Scientist: The target is a bacterial Ig-like domain-containing protein: KVTAKETDPSGNESSSGTGNVIDTTAPDAPKVKDTESGSKKITGEGSEPGNDITVTFPSGKTSQGKVGQDGQWEVDVPAGEELKPGDKVTAKETDPSGNESSSGTGNVIDTTAPDAPKVKDT

The starting antibody Fv, numbered sequentially along each chain, is: VH: QVQLVESGAEVKKPGSSVKVSCKASGGSLNDGSLSWVRQAPGQGPEWMGGIWPIYGTIKYAPKFQGRVTITADDFAGTVYMELSSLRSEDTAMYYCAKKTRGYGYRALGVWGKGTTVTVSS VL: QSVLTQPPSVSAAPGQKVTISCSGSSSITADDDFSWYQQLPGTAPKLLIYDNNKRPSGIPDRFSGSKSGTSATLGITGLQTGDEADYYCGTKEKGLFLGVVFGGGTKLTVL

Predicted structure:
Amino acid sequence: KVTAKETDPSGNESSSGTGNVIDTTAPDAPKVKDTESGSKKITGEGSEPGNDITVTFPSGKTSQGKVGQDGQWEVDVPAGEELKPGDKVTAKETDPSGNESSSGTGNVIDTTAPDAPKVKDT
Amino acid sequence: QVQLVESGAEVKKPGSSVKVSCKASGGSLNDGSLSWVRQAPGQGPEWMGGIWPIYGTIKYAPKFQGRVTITADDFAGTVYMELSSLRSEDTAMYYCAKKTRGYGYRALGVWGKGTTVTVSS
Amino acid sequence: QSVLTQPPSVSAAPGQKVTISCSGSSSITADDDFSWYQQLPGTAPKLLIYDNNKRPSGIPDRFSGSKSGTSATLGITGLQTGDEADYYCGTKEKGLFLGVVFGGGTKLTVL
Repeated sequence: KVTAKETDPSGNESSSGTGNVIDTTAPDAPKVKDTESGSKKITGEGSEPGNDITVTFPSGKTSQGKVGQDGQWEVDVPAGEELKPGDKVTAKETDPSGNESSSGTGNVIDTTAPDAPKVKDT
Repeated sequence: QVQLVESGAEVKKPGSSVKVSCKASGGSLNDGSLSWVRQAPGQGPEWMGGIWPIYGTIKYAPKFQGRVTITADDFAGTVYMELSSLRSEDTAMYYCAKKTRGYGYRALGVWGKGTTVTVSS
Repeated sequence: QSVLTQPPSVSAAPGQKVTISCSGSSSITADDDFSWYQQLPGTAPKLLIYDNNKRPSGIPDRFSGSKSGTSATLGITGLQTGDEADYYCGTKEKGLFLGVVFGGGTKLTVL
């Protein structure tokens, strides 16, 4: 959060506020959809078709994708990555000029009913 | 800073069509998407459709699918909206509004002043 | 079928605080972000809040936004007679890439 004062056209301060500073040199952060544990894909929405998407997993491994014409993107979960409920997956969107967004975050969830009896493997 | 100006007010008969333009100045049509939003008297705003000109991506709200056509002329810096088969309930203020970087994916940060389309029976 | 529901009106005296609610239907999820627009009489809507709680430059900090689950709240403190307007919440329209859905609006009267 940045505290800023606005200046009217003559250069005088007009009012005091805590408005957010808008950075228009980079794309807006992509949205990362929540993902089921065990999923082999991460999906989400990008802000600008054609931009690159880099997804970072809890291990630090990354996967690459692109924002489609419909605004959607999809990447594979890397081999050996085990996504557990409560883990977070982040994504950044980069335009063709190399301007990189802030991170969007998605959660790894478990929608399987936990009250179902489970047979313990031996 | 992009400014958006819609074409002038129009009075139309039922069954006809109207074509409204939205000219961008002080910026580019290519730095985001542009939407058409209407507002009937006493009602809230209603998104009609939008276009991402650099990609040619065009989407329409289901309510207007088949009656609305959105086009862009990048050379003229202008987006058009044509609404056909006009009815009295199409009487409204019509706005163009633009999403740009920094305002989140779905926030319309820049609005034109609006133009009235009146459909008289 | 209202995707976003707002009270039709609220009122408060100059200098006081008011909140305006925006309740999402079952189609709204915790991942959806909200915006708020002010429409002064005879003018176009103006963006007040985006991404649930962020203000564009030029919007005073007496305007605030918050989200709880699938609902959003606009807060206005230090009410001024110039705040008398219609206020709309907005969010993405599910399944429609460029789509935006607006609430029905709340008329704020400053008495």

Where does it sit?

Colleague: On a largely acidic patch of loops and strands, including target D28, E45, E48 and D95, with nonpolar footholds at I22 and P49. Every structure and outcome here is predicted, not measured.

Scientist: Take heavy-chain Y55→L + light-chain Y50→F. The first tyrosine rests on target P49 and hydrogen-bonds to its backbone; the second contacts target I22. How would you classify this design?

Colleague: Affinity-enhancing, by prediction, so it becomes the parent. The pose shifts: leucine keeps the P49 contact without the hydrogen bond, and phenylalanine has no steady partner. These contacts don't explain the gain.

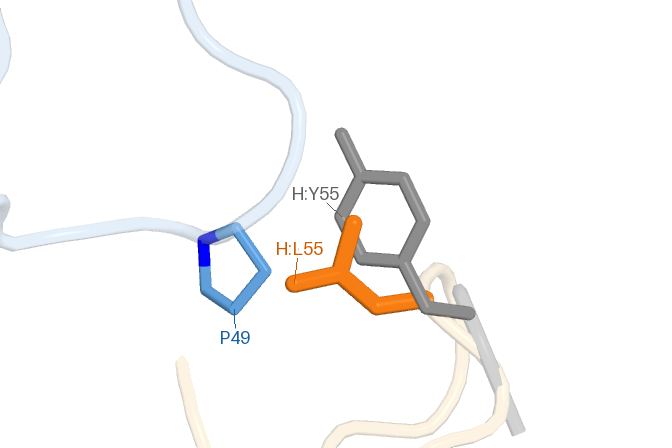
Heavy-chain Y55→L beside target P49, with the old side chain gray, the new one orange and target residues blue. Here and below, any dashes link polar atoms that lie close in one sampled model; the text goes by what most predictions agree on, which may be fewer bonds.

Scientist: In heavy-chain T57→V + R106→Y, the threonine grazes target Q69 and the arginine forms a salt bridge with target E45. Improvement or liability?

Colleague: Neither; it is predicted to be about neutral, and the parent stays. In a shifted pose, valine brushes target P49 and Q69, and tyrosine brushes E45 and G46. Light-chain F50 now reaches target I22, perhaps offsetting the lost bridge.

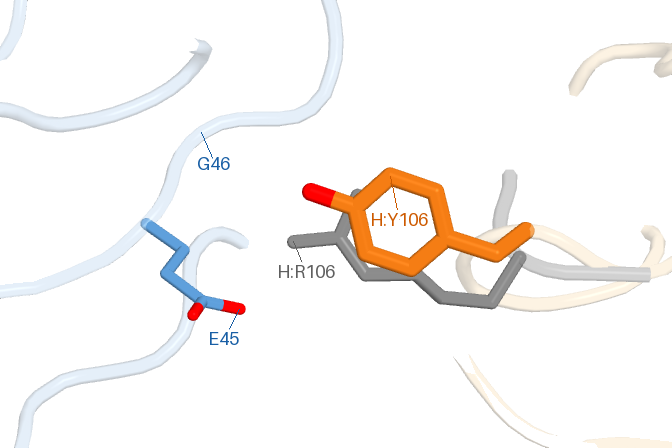
Heavy-chain R106→Y beside target E45 and G46.

Scientist: What happens to predicted affinity with heavy-chain L55→R + T57→V + Y105→F + R106→Y? Beyond the pair just discussed, leucine contacts target P49, while Y105 lies against target G46 and S47, its backbone bonding to D28.

Colleague: Predicted affinity rises, making this the parent. The binder shifts, and heavy-chain R55 bridges to target E48 and hydrogen-bonds with P49, N51 and Q69. Phenylalanine spreads across target D28–K31 and E45–S47, valine meets P49, and tyrosine grazes K31. Heavy-chain K99 also pairs with target D28. Arginine plausibly suits this acidic, polar edge, but no single swap can take the credit.

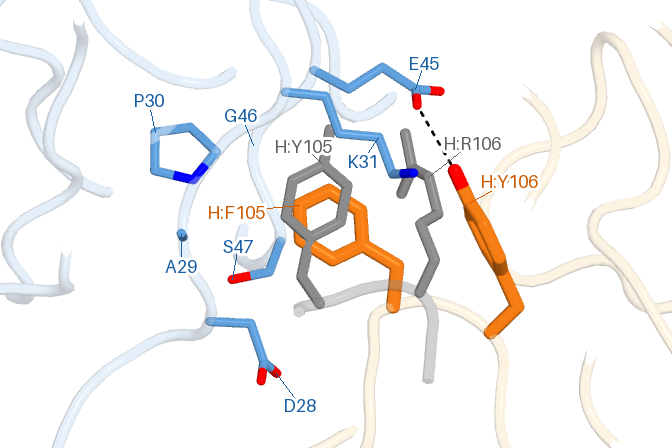
Heavy-chain Y105→F + R106→Y beside target D28–K31 and E45–S47.

Scientist: Does heavy-chain G102→N + Y106→R + light-chain S57→T improve modelled binding? Glycine's backbone bonds to target D28, tyrosine grazes K31, and serine skims S10, T18 and I22.

Colleague: No, predicted binding is far worse, with no reliable pose. Arginine at heavy-chain 106 is tolerated in earlier designs, so I suspect asparagine crowds the loop where glycine fits.

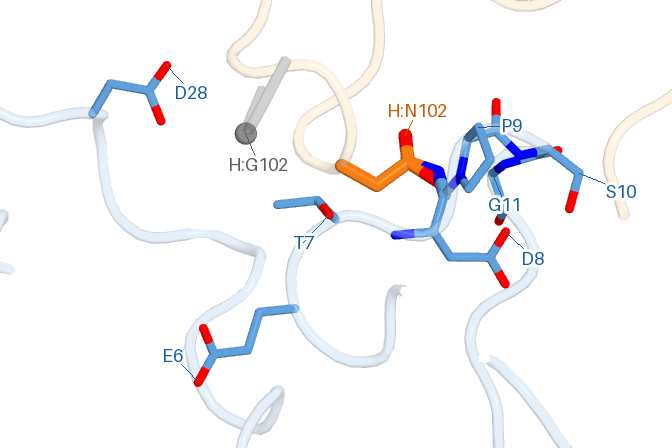
Heavy-chain G102→N with target D28 and E6–G11.

Scientist: Is heavy-chain Y103→I + light-chain T29→V + K54→H a stronger or weaker candidate? Tyrosine rests on target I22, threonine has no steady contact, and lysine brushes target N20.

Colleague: Much weaker, the prediction suggests, and it cannot be placed with confidence. Branched isoleucine may be a poor substitute for a flat ring against I22, though the light-chain swaps could contribute.

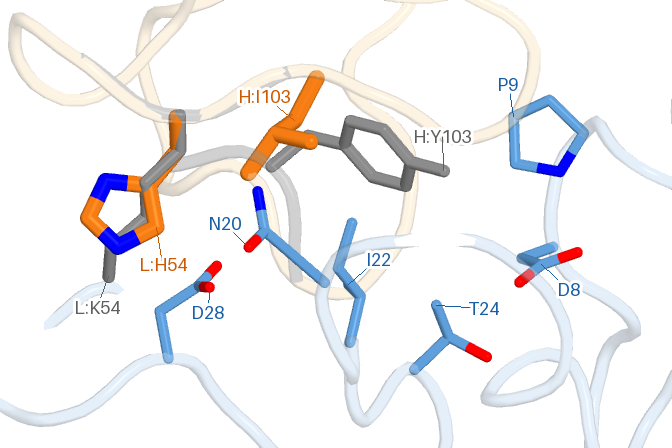
Heavy-chain Y103→I + light-chain K54→H with target N20, I22 and nearby residues.

Scientist: Consider heavy-chain G56→P + V57→T + light-chain D31→H + F97→Y. On the target, glycine grazes Q69, valine contacts P49, aspartate grazes K31, and phenylalanine covers P49, D70 and G71. Is it predicted to bind less well than the parent?

Colleague: Yes, less well, as modelled. Tyrosine keeps the ring's contacts and bonds to target S47's backbone, while histidine skims target K33 and D34. But the pose shifts, proline and threonine lack steady contacts, and heavy-chain W52 leaves target P49. Poorer packing there may outweigh the new hydrogen bonds, including two from heavy-chain R101.

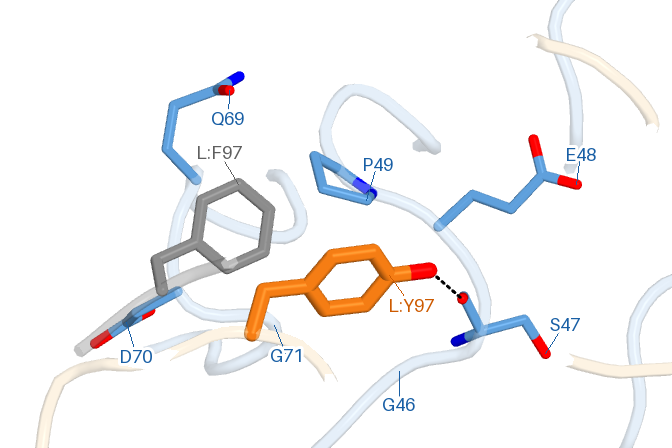
Light-chain F97→Y beside target G46–P49 and Q69–G71.

Scientist: Classify heavy-chain G56→L + G104→D + light-chain R55→L. The old residues make only glancing target contacts: the glycines with Q69 and D28 respectively, the arginine with N20 and I22.

Colleague: Strongly affinity-reducing, by prediction. No dependable pose emerges. Glycine allows tight turns and close approaches, so either replacement could distort a loop, and aspartate might also repel target D28.

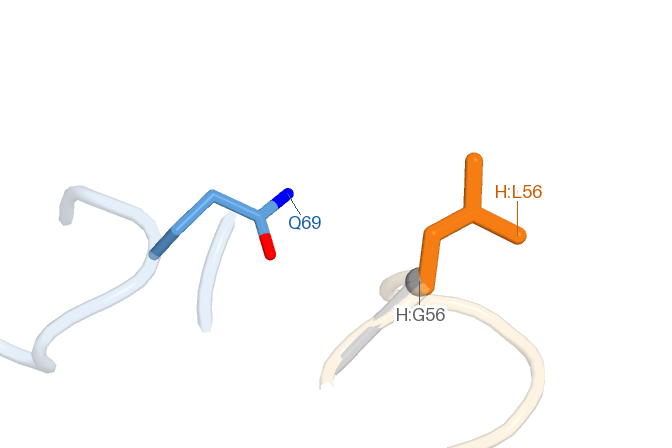
Heavy-chain G56→L beside target Q69.

Scientist: Does heavy-chain L29→F + W52→F + light-chain I28→V help, or is it a liability? Only the tryptophan has steady contacts, with target S47, E48 and P49.

Colleague: It improves predicted binding and becomes the parent. Heavy-chain F52 keeps target E48 and P49, and the other two still make no steady contact. Heavy-chain G104 gains a backbone bond to target D28, while heavy-chain R55 loses its bond to target Q69. The smaller ring may fit better, or the other swaps may settle the loops.

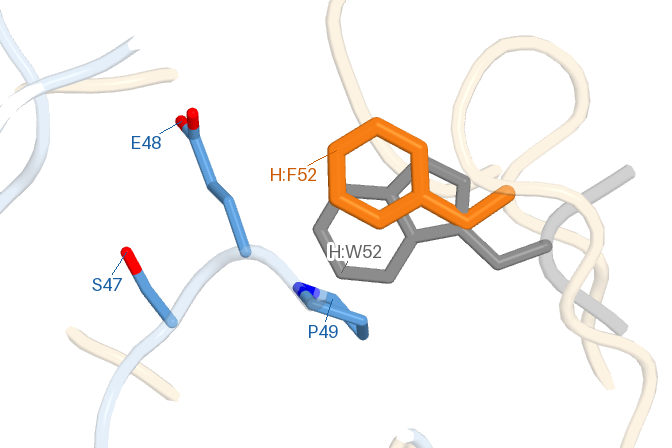
Heavy-chain W52→F beside target S47, E48 and P49.

Scientist: What happens with heavy-chain V57→N + R101→Q + F105→T + G109→I? Valine contacts target P49, phenylalanine spans D28–K31 and E45–S47, and glycine has no steady partner. Arginine lies along target T24, A26 and P27, bonds to T25's backbone, and bridges both E48 and D95.

Colleague: Computed affinity falls sharply, leaving no trustworthy pose. Neutral glutamine cannot form those salt bridges, a plausible cause, though the other swaps cloud the matter.

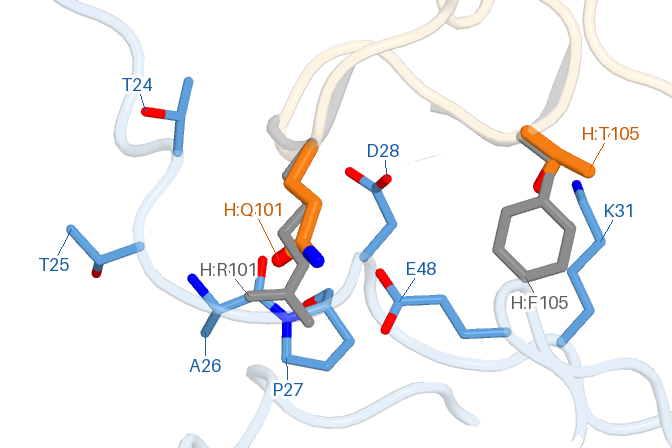
Heavy-chain R101→Q + F105→T with target T24–D28, K31 and E48.

Scientist: Does heavy-chain R55→Y + F105→Y + light-chain F50→Y improve predicted binding? Arginine engages target E48, P49 and N51, the heavy-chain ring spans those same two stretches, and the light-chain ring contacts target I22.

Colleague: No, it is expected to bind worse. Heavy-chain Y55 hydrogen-bonds to target E48 and N51, but the salt bridge is gone. Heavy-chain Y105 adds bonds to the target backbone, while light-chain Y50 loses target I22. Extra hydrogen bonds may not repay lost charge pairing and packing.

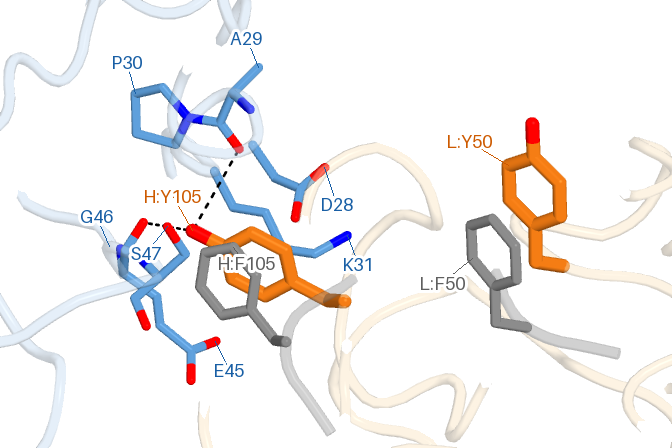
Heavy-chain F105→Y + light-chain F50→Y with target D28–K31 and E45–S47.

Scientist: Would heavy-chain V57→F + Y106→D be stronger or weaker? Valine sits on target P49; tyrosine now leans on target K31 and hydrogen-bonds to E45.

Colleague: Far weaker, it seems from the prediction. Phenylalanine contacts target Q69 instead, and aspartate pairs with K31. As the pose shifts, heavy-chain R55 loses its bonds to target E48 and N51, and heavy-chain G104 its bond to target D28. Either the bulk or the negative charge could be displacing the binder.

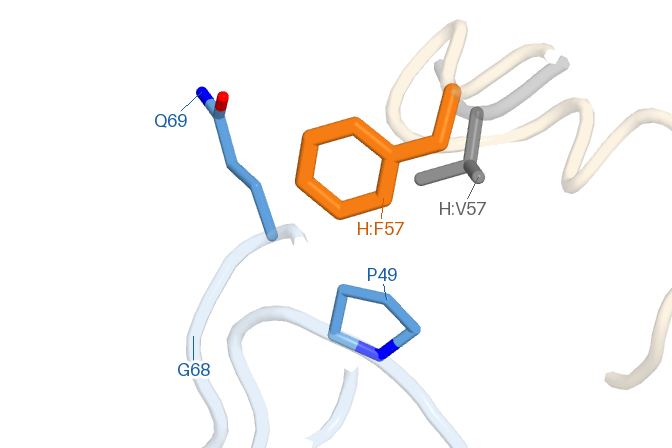
Heavy-chain V57→F beside target P49, G68 and Q69.

Scientist: Is heavy-chain R101→K + F105→Y + light-chain F50→I + S57→R expected to bind less well than the parent? Arginine bridges target E48 and D95, both rings sit as before, and serine brushes target G19 and N20.

Colleague: Yes, far less well, as modelled. The binder moves, and lysine keeps target T25 and E48 but misses D95. Tyrosine bonds to target A29's backbone, neither light-chain replacement makes steady contact, and heavy-chain Y103 leaves target I22. Charge alone may not replace arginine's broad, forked tip, though losing I22 could matter too.

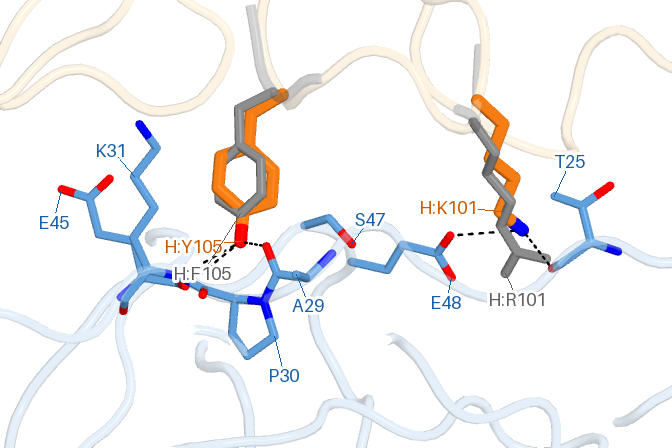
Heavy-chain R101→K + F105→Y with target T25, A29–K31, E45, S47 and E48.

Scientist: How would you classify heavy-chain R101→I + light-chain F97→M? Arginine holds those two target acids, and phenylalanine covers target P49, D70 and G71.

Colleague: As markedly affinity-reducing in the prediction, without a credible pose. Isoleucine lacks arginine's reach and charge, which is the likely problem, although methionine isn't cleared.

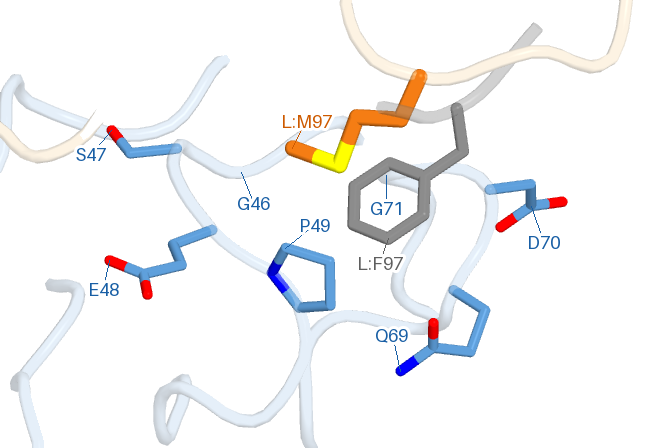
Light-chain F97→M with target G46–P49 and Q69–G71.

Scientist: Is heavy-chain K99→R + F105→G + G109→T an improvement or a liability? Lysine bridges target D28, phenylalanine spans its two stretches, and glycine has no steady contact.

Colleague: Neither; predicted binding is about level, so the parent stays. In a shifted pose, arginine and threonine lack steady contacts, while the new glycine's backbone bonds to target D28. Despite their contacts, the ring and the lysine bridge appear dispensable in this combination.

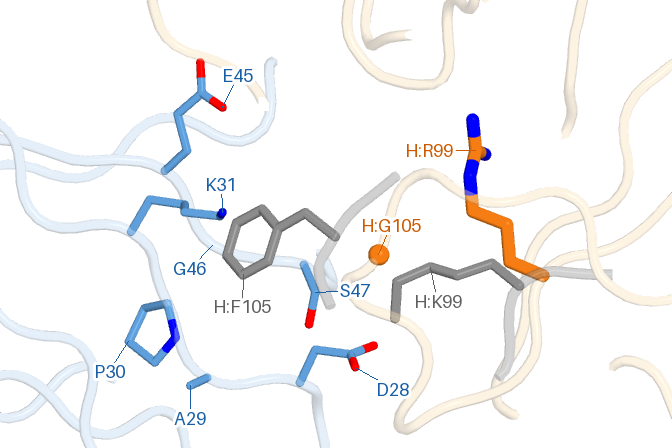
Heavy-chain K99→R + F105→G beside target D28–K31 and E45–S47.

Scientist: Which design comes out best?

Colleague: The one carrying heavy-chain L29→F + W52→F + Y55→R + T57→V + Y105→F + R106→Y and light-chain I28→V + Y50→F. Its interface is confidently modelled, and its predicted binding is far better than the starting design's. Its sequence is: VH: QVQLVESGAEVKKPGSSVKVSCKASGGSFNDGSLSWVRQAPGQGPEWMGGIFPIRGVIKYAPKFQGRVTITADDFAGTVYMELSSLRSEDTAMYYCAKKTRGYGFYALGVWGKGTTVTVSS VL: QSVLTQPPSVSAAPGQKVTISCSGSSSVTADDDFSWYQQLPGTAPKLLIFDNNKRPSGIPDRFSGSKSGTSATLGITGLQTGDEADYYCGTKEKGLFLGVVFGGGTKLTVL

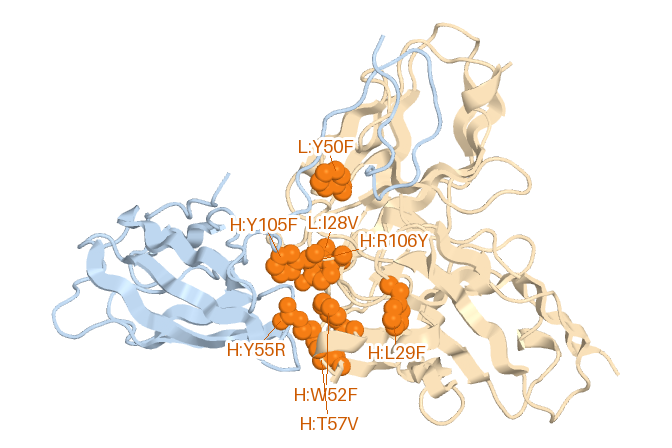
The final complex, with the target pale blue, the binder pale orange and side chains changed from the start as orange spheres.

Scientist: So what does this target want?

Colleague: The predictions favor arginine at heavy-chain 101, reaching target E48 and D95, and at heavy-chain 55, engaging target E48 and N51. They favor nonpolar packing around target P49, from heavy-chain F52 and V57 and light-chain F97, and rings against target I22, from heavy-chain Y103 and light-chain F50. Heavy-chain glycines 102 and 104 offer backbone bonds to target D28, while heavy-chain 105 seems more forgiving. Light-chain D33 and K92, never swapped, pair with target K31 and E45.

Designs that replace heavy-chain R101 or Y103, enlarge heavy-chain glycines 56, 102 or 104, or trade packing for extra polar side-chain contacts all fare worse in the predictions. Because the swaps come in groups, each single-position preference remains an inference.